Researcher: The target is a DUF1934 domain-containing protein from Bacillus.

Target sequence: MMKNGVPVQIHVHNVIQQGDDQNVIEFWTTGYYSTKDGATYIQYEEEHDFGHVKSLLKWTENELYIMRSGAVKMRQRFIEQQQTISNYETQYGTFRLATLTKSLGISTNQTDNRGTLKVHYDLNIGEEKHVHTLTIEYKEEQS

Starting antibody Fv, numbered sequentially along each chain: VH: DVQLQESGPGLVKPSQSLSLTCTVTGYFTPLLSVWNWIRQFPGNKLEWMGYIIGKKYQGYNPSLKSRISITRDTSKNQFFLQLNSVTTEDTATYYCAITGFYFEYWGQGTLVTVSA VL: DIVLTQSPTIMSVSPGEKVTLTCSASSSVSEGSHYWYQQKPGSSPKVWIYSTSNLASGVPARFSGSGSGTSYSLTISSMEAEDAASYFCLQHYGKIMTFGGGTKLELK

In silico complex, binder last:
Amino acid sequence: MMKNGVPVQIHVHNVIQQGDDQNVIEFWTTGYYSTKDGATYIQYEEEHDFGHVKSLLKWTENELYIMRSGAVKMRQRFIEQQQTISNYETQYGTFRLATLTKSLGISTNQTDNRGTLKVHYDLNIGEEKHVHTLTIEYKEEQS
Amino acid sequence: DVQLQESGPGLVKPSQSLSLTCTVTGYFTPLLSVWNWIRQFPGNKLEWMGYIIGKKYQGYNPSLKSRISITRDTSKNQFFLQLNSVTTEDTATYYCAITGFYFEYWGQGTLVTVSA
Amino acid sequence: DIVLTQSPTIMSVSPGEKVTLTCSASSSVSEGSHYWYQQKPGSSPKVWIYSTSNLASGVPARFSGSGSGTSYSLTISSMEAEDAASYFCLQHYGKIMTFGGGTKLELK
């Protein structure tokens, strides 16, 4: 699938609030963009102290999946104004994630193979609440 | 920048409880992280003591299970070690550490001496 | 409970020599849950090798890890002065993590 995808530059920006504290996770990477059967896909890989993590984003008109594999395994589903339940598999066990999607904005330009995903959501795990504002931008790599 | 700092009494008397706080700044997880206490004895042996995930999911070293409690205050980015009924064999450098989705961070360690 | 045995406790090695550190488990565990840590004097431990054979970020390519079942090793292809440190193996199984006793690697 991604072997035949369009190379893209990817910018990930995530503002995370927990209690009174706020932090920003931000990075630039490269990956692949493709479309199949009415869904759009972005895949990228990350290097971490624990190993490779492959991230795959899949979206349609009104829902987004974020799937991670490698050091951990998860599948997180975002549907605007709805709570979804997913499993987060780790070497310490499997944990339930409750994701409440407050807003989901998708702005794409298929002519230029670029777009922006914006997701504002609450994440509940182990009675702990995290508030995320996630922005992912992609643009066809010029080579 | 992520910083972890252990704090608490450096001297504890036998049969009392050892209580330590780990204060964390600059760390937020997009997902779940594992909040650990580890100690290192004179002679350099390391012992993993236990962890907490979220607010209520603990894993403890069986050798310590009757005496250890790990708790977390997510509103202040702090987590705590309590070790009851200490003896001189509990003299060690105590570290806190966070094992996250992307990173593993350790504090600098704090020496706790158990002596009469 | 699983016991991890590291031998020798102290190893002195000349620059340029190949180093092999061993870690033996009292029973077989998943190799995907085996780790090595490096610790230099005055510093906290750092993860060095994860999941048996994967180098942590910033670890020089002269390091490698291998093993399965009850036998694991860390190898340095050519000893450098900066490699002098204590090395600990760790096994994760269920809710339990266990360290080995450590090997202090010294430059001769």
């Amino acid at each position: 699938m991604m072997k035949n995808g369009v190379p893209v530059q990817i910018h990930v920006h995530n503002v995370i609030q927990q209690g009174d504290d706020q932090n920003v996770i931000e990075f630039w990477t490269t990956g692949y963009y493709s479309t199949k059967d009415g869904a759009t896909y972005i895949q990228y890989e990350e290097e971490h102290d624990f190993g490779h993590v492959k991230s795959l984003l899949k979206w349609t008109e009104n829902e987004l999946y974020i799937m991670r594999s490698g050091a951990v395994k998860m599948r997180q589903r975002f549907i605007e104004q709805q709570q979804t339940i997913s499993n987060y598999e780790t070497q310490y066990g499997t944990f339930r994630l409750a994701t409440l999607t407050k807003s989901l904005g998708i702005s794409t330009n298929q002519t230029d193979n670029r777009g922006t995903l914006k997701v504002h959501y609450d994440l509940n795990i182990g009675e702990e609440k995290h508030v995320h504002t996630l922005t992912i931008e992609y643009k066809e790599e010029q080579s | 920048d992520v910083q972890l700092q252990e704090s608490g009494p450096g001297l504890v008397k036998p049969s009392q409880s050892l209580s330590l706080t780990c204060t964390v700044t600059g760390y937020f997880t997009p997902l779940l992280s594992v909040w650990n206490w580890i100690r290192q004895f004179p002679g350099n042996k390391l012992e993993w003591m236990g962890y907490i995930i979220g607010k209520k999911y603990q894993g403890y070293n069986p050798s310590l299970k009757s005496r250890i409690s790990i708790t977390r205050d997510t509103s202040k980015n702090q987590f705590f070690l309590q070790l009851n009924s200490v003896t001189t064999e509990d003299t060690a450098t105590y570290y806190c550490a966070i094992t996250g989705f992307y990173f593993e961070y350790w504090g600098q360690g704090t020496l706790v001496t158990v002596s009469a | 409970d699983i016991v991890l045995t590291q031998s020798p406790t102290i190893m002195s090695v000349s620059p340029g020599e190949k180093v092999t550190l061993t870690c033996s488990a009292s029973s077989s565990v998943s190799e995907g849950s085996h780790y090595w840590y490096q610790q230099k004097p005055g510093s906290s431990p750092k993860v060095w090798i994860y999941s048996t054979s994967n180098l942590a970020s910033g670890v020089p390519a002269r390091f490698s890890g291998s093993g399965s079942g009850t036998s694991y090793s860390l190898t340095i292809s050519s000893m450098e002065a900066e490699d002098a440190a204590s090395y600990f193996c760790l096994q994760h199984y269920g809710k339990i993590m266990t360290f080995g006793g450590g090997t202090k690697l010294e430059l001769k």

Modeller: Every structure and binding effect here is computed rather than measured.

Researcher: Is the light H92S variant predicted to strengthen or weaken binding?

Modeller: Predicted to weaken it. Light His92 hydrogen-bonds to target Gln91 and packs against it and Tyr92. Serine may be too short to do both, though the variant's placement is too uncertain to tell.

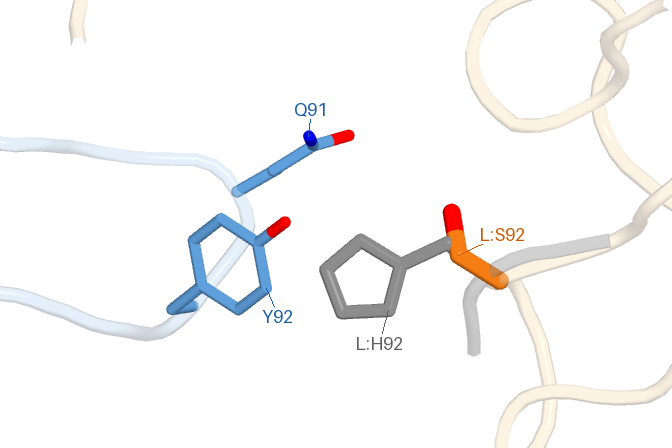
Light H92S overlaid on the earlier pose by target Gln91 and Tyr92, with the old side chain gray, the new orange and the target blue. These views use one predicted model apiece and draw its polar contacts as dashes; the text counts only contacts that most of the models share.

Researcher: Would you expect heavy T29Y to loosen the hold?

Modeller: No, the predicted hold is about the same. Threonine and tyrosine both just graze target His130, so the ring seems to add little.

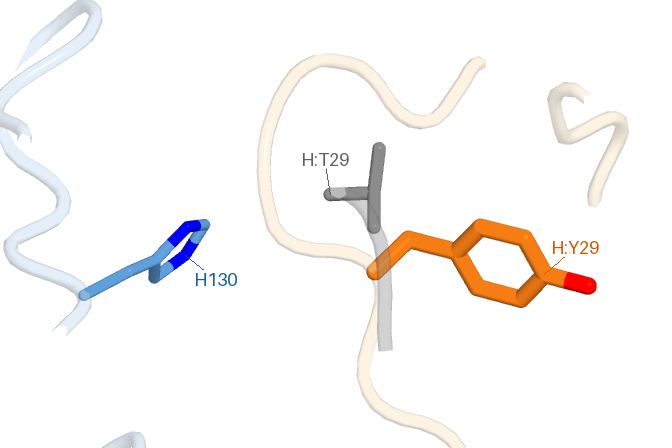
Heavy T29Y beside target His130.

Researcher: Would heavy G26P and L31S with light Y35R tighten or loosen the grip?

Modeller: Loosen it, in the prediction. Heavy Gly26 only brushes target Asn23, but heavy Leu31 rests on target Met74 and Tyr88, and light Tyr35 hydrogen-bonds to target Gln91. No reliable pose emerges, and no single mutation can be blamed.

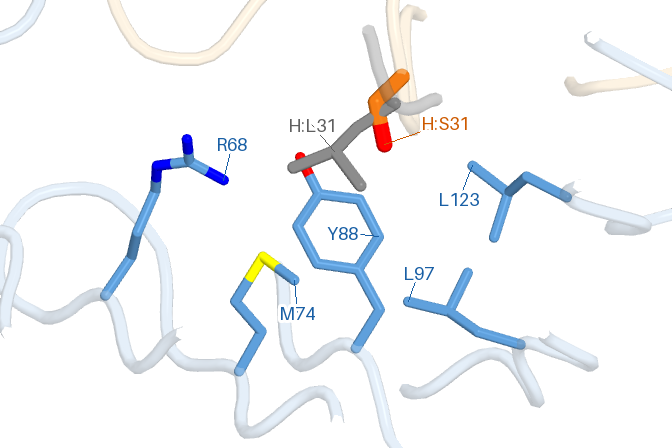
Heavy L31S overlaid on the earlier pose near target Met74, Tyr88 and Leu97.

Researcher: If heavy F101L were built, would it outbind the starting design?

Modeller: Most likely, yes, so it becomes the template. The contacts don't explain why. Phenylalanine lies against target Val53, Arg68, Val72 and Tyr88, whereas leucine merely skims target Phe50, and heavy Tyr102 loses its hydrogen bond to target Glu46.

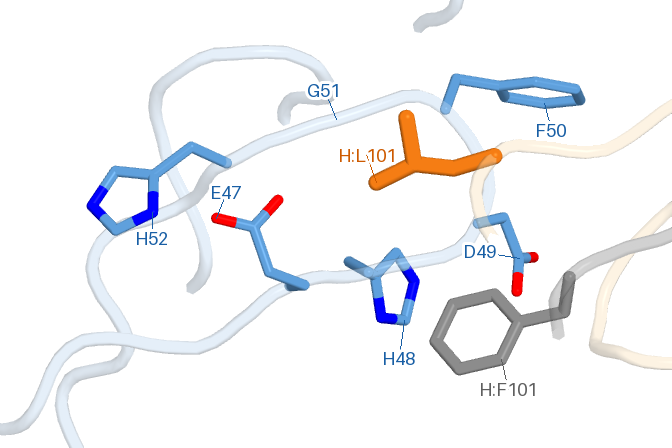
Heavy F101L near target His48 and Phe50, with the old binder overlaid on the new pose.

Researcher: Would heavy T29I, P30T and Y57N help or hurt?

Modeller: They're predicted to hurt. The binder shifts, and although heavy Thr30 now meets target His130, Asn57 gives up the tyrosine's packing on target Phe95 and Gly126. Heavy Lys56 also loses its salt bridge to target Glu127. Those losses may outweigh the gains.

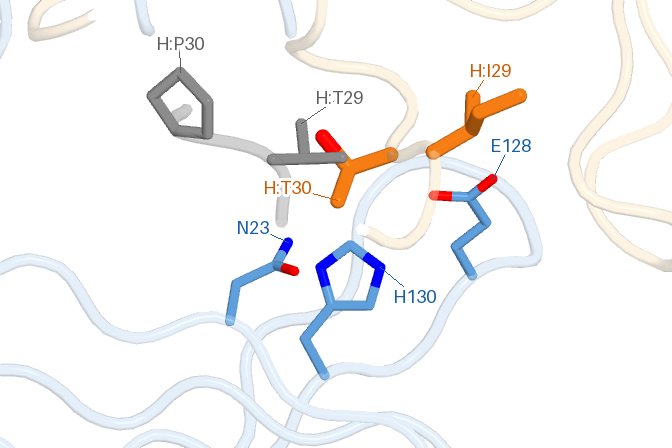
Heavy P30T and T29I near target Glu128 and His130, with the old binder overlaid on the new pose.

Researcher: Do heavy F28S and L31I with light K95R strengthen or weaken binding?

Modeller: They're predicted to strengthen it, and all three join the template. Heavy Ile31 keeps leucine's contacts with target Met74, Tyr88 and Leu123, trading Ile125 for His48 and Leu97. Its branched shape may suit this oily patch, but the credit can't be divided. Heavy position 28 still meets target Asn23, and light 95 still grazes target Tyr92.

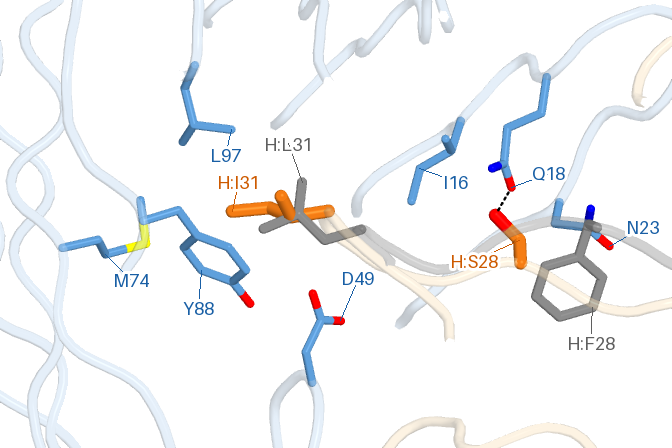
Heavy L31I and F28S near target Asn23, Met74, Tyr88 and Leu97.

Researcher: Would you expect heavy G100D to loosen the hold?

Modeller: No, the modelled hold tightens, and the template takes it on. Glycine's backbone hydrogen bond to target Phe50 goes, and aspartate hardly reaches the target. The benefit may be indirect: the binder shifts, heavy Ser28 hydrogen-bonds to target Ile16 and Asn23, and heavy Thr29 settles on target His130.

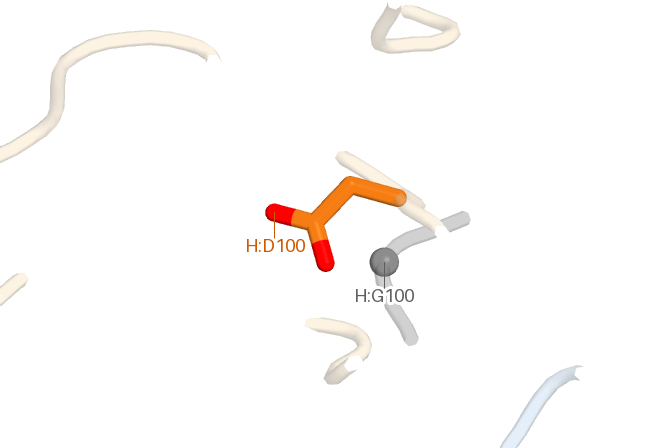
Heavy G100D, with no target residue close enough to draw.

Researcher: Would heavy G54L tighten or loosen the grip?

Modeller: It's predicted to tighten it, so it is kept. Glycine only brushes target Gly126 and Glu128, while leucine packs against Phe95, Ile125 and Glu128. It probably covers hydrophobic surface that glycine leaves bare.

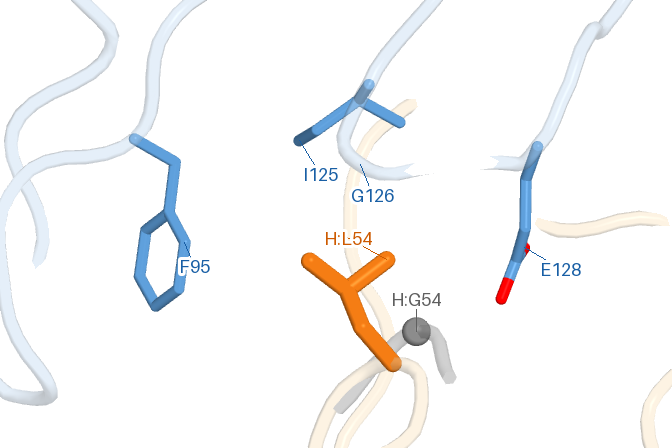
Heavy G54L beside target Phe95, Ile125 and Glu128.

Researcher: Would a variant with heavy L54M, T99D and E104N beat the template?

Modeller: Probably not; it's predicted to fall short. Methionine keeps target Phe95 and Ile125 but drops Glu128. Heavy positions 99 and 104 still touch target Phe50, though aspartate's charge may sit poorly against that ring. The cause isn't isolated.

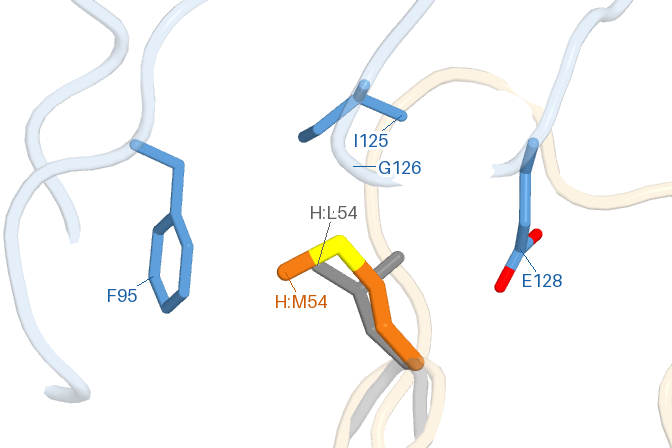
Heavy L54M beside target Phe95, Ile125 and Glu128.

Researcher: Would heavy Y102D and F103M with light R95K help or hurt?

Modeller: Hurt badly, by the prediction. Heavy Tyr102 packs on target Ile25 and His48 and hydrogen-bonds to Arg68. Aspartate does none of this, and the binder moves. The other two positions make little contact before or after, so the tyrosine is the likeliest loss, though it isn't changed alone.

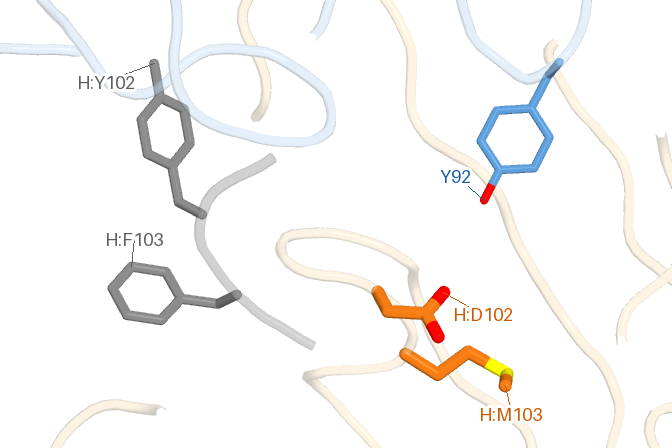
Heavy Y102D and F103M near target Tyr92, with the old binder overlaid on the new pose.

Researcher: Is heavy L32G predicted to strengthen or weaken binding?

Modeller: To weaken it. Leucine leans on the rings of target Tyr88 and Phe95, and glycine has no side chain to offer them. Heavy Pro30 also lets go of target Ile25 and His132, suggesting that the leucine steadies the loop.

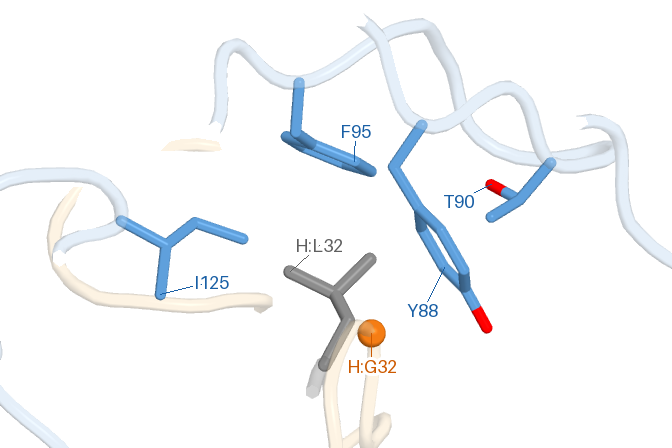
Heavy L32G beside target Tyr88 and Phe95.

Researcher: Would you expect heavy E104N alone to loosen the hold?

Modeller: No, the computed hold is essentially unchanged, and so is the template. Both side chains lie against target Phe50, so the charge seems dispensable. That points the earlier loss toward heavy L54M or T99D.

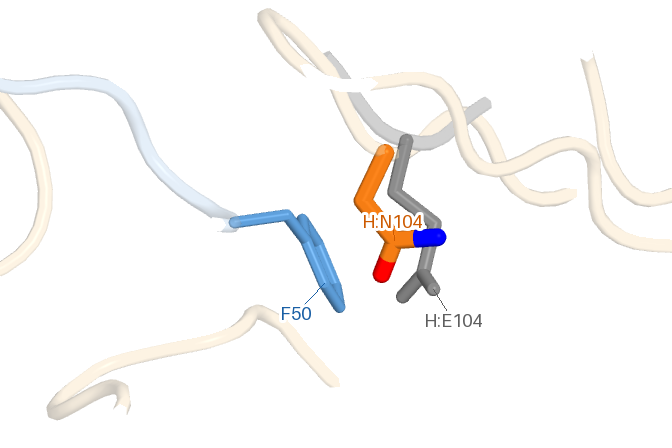
Heavy E104N beside target Phe50.

Researcher: Would heavy Y51K and L101Y with light Y50L tighten or loosen the grip?

Modeller: They're predicted to loosen it greatly. Heavy Lys51 still meets target Tyr92, and heavy Tyr101 gains a hydrogen bond to target Glu46 but loses leucine's backbone bond to Phe50. Light Leu50 forfeits the tyrosine's hydrogen bonds and its packing on target His48. Any of these could contribute.

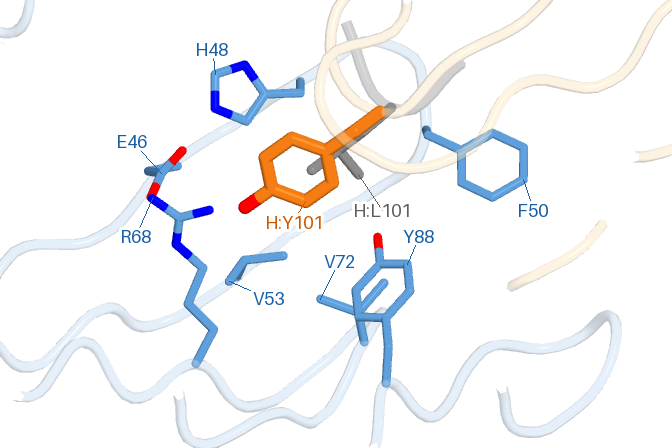
Heavy L101Y near target Glu46, His48, Val53 and Val72.

Researcher: If light Y50F were built, would it beat the template?

Modeller: Probably not; they're predicted to be even, so tyrosine stays. The hydrogen bonds to target Glu47 and the His48 backbone vanish, while the ring still packs on His48 and Asp49. The hydroxyl apparently adds little.

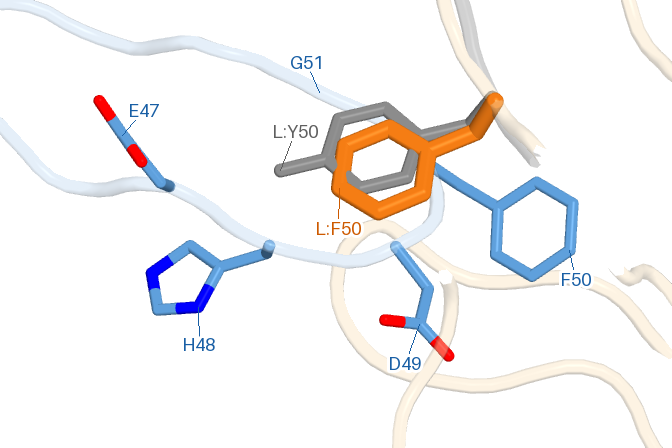
Light Y50F beside target Glu47, His48 and Asp49.

Researcher: Would heavy L101G help or hurt?

Modeller: It's predicted to hurt a great deal. In the current template, leucine nestles against target His48 and Val53, and its backbone hydrogen-bonds to Phe50. Glycine only skims target Phe50 and Ala71, probably leaving a gap and a floppier loop.

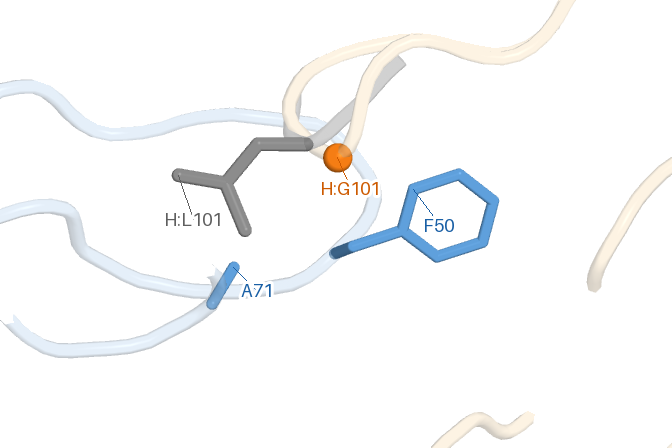
Heavy L101G near target Phe50 and Ala71, with the old binder overlaid on the new pose.

Researcher: Does heavy P30R strengthen or weaken binding?

Modeller: It's predicted to weaken it. Arginine keeps the packing on target Ile25 and the backbone bond to His132, and even adds Ile16, so contacts don't account for this. Proline's rigidity may be what counts.

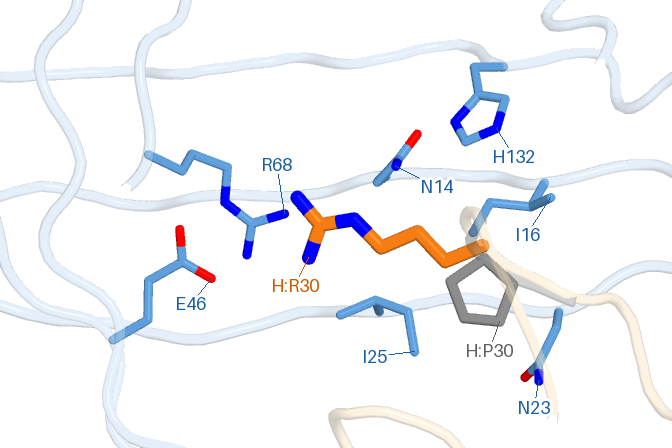
Heavy P30R near target Ile16, Ile25 and His132.

Researcher: Would you expect heavy S28N to loosen the hold?

Modeller: Yes, the predicted hold loosens. Asparagine keeps the hydrogen bonds to target Ile16 and Asn23 and adds one to Asp21, but it leaves Gln22, and heavy Gly26 loses its own bond to Asp21. The smaller serine may fit this strand more easily.

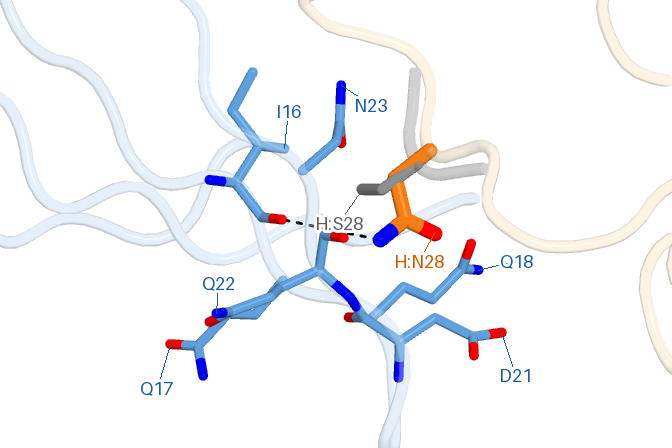
Heavy S28N near target Ile16, Asp21, Gln22 and Asn23.

Researcher: Which design comes out best overall?

Modeller: The one with heavy F28S, L31I, G54L, G100D and F101L plus light K95R. It is predicted to bind far better than the start, with a confidently modelled interface.

Its sequence: VH: DVQLQESGPGLVKPSQSLSLTCTVTGYSTPILSVWNWIRQFPGNKLEWMGYIILKKYQGYNPSLKSRISITRDTSKNQFFLQLNSVTTEDTATYYCAITDLYFEYWGQGTLVTVSA VL: DIVLTQSPTIMSVSPGEKVTLTCSASSSVSEGSHYWYQQKPGSSPKVWIYSTSNLASGVPARFSGSGSGTSYSLTISSMEAEDAASYFCLQHYGRIMTFGGGTKLELK

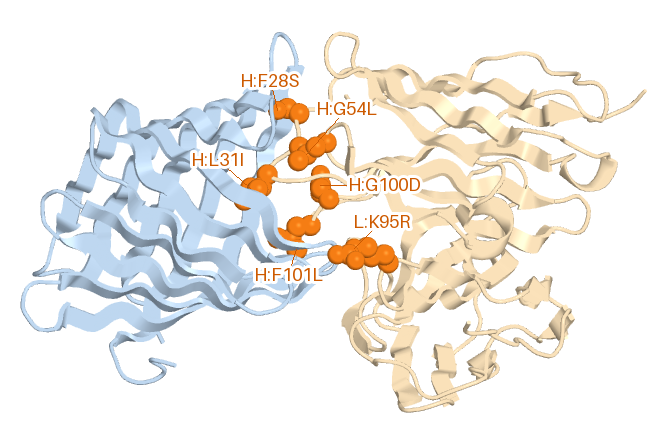
The final complex, with the target pale blue, the binder pale orange and the changed side chains as orange spheres.

Researcher: What does this target want from a binder?

Modeller: The predictions favor aliphatic side chains at heavy 31, 32 and 54, covering the hydrophobic surface around target Met74, Tyr88, Phe95 and Ile125. Near target His48 they favor leucine at heavy 101, over both phenylalanine and glycine, with aspartate at heavy 100. Tyrosine at heavy 102 and a ring at light 50 also look worth keeping, though that evidence comes from combined mutations.

Small serine at heavy 28 and rigid proline at heavy 30 suit the strands around target Asn23 and Ile25, and histidine at light 92 suits target Gln91 and Tyr92. Heavy 29 and 104 tolerate the single swaps tried. Avoid cutting the packing leucines down to glycine, enlarging heavy 28 or 30, or assuming that extra contacts mean tighter predicted binding.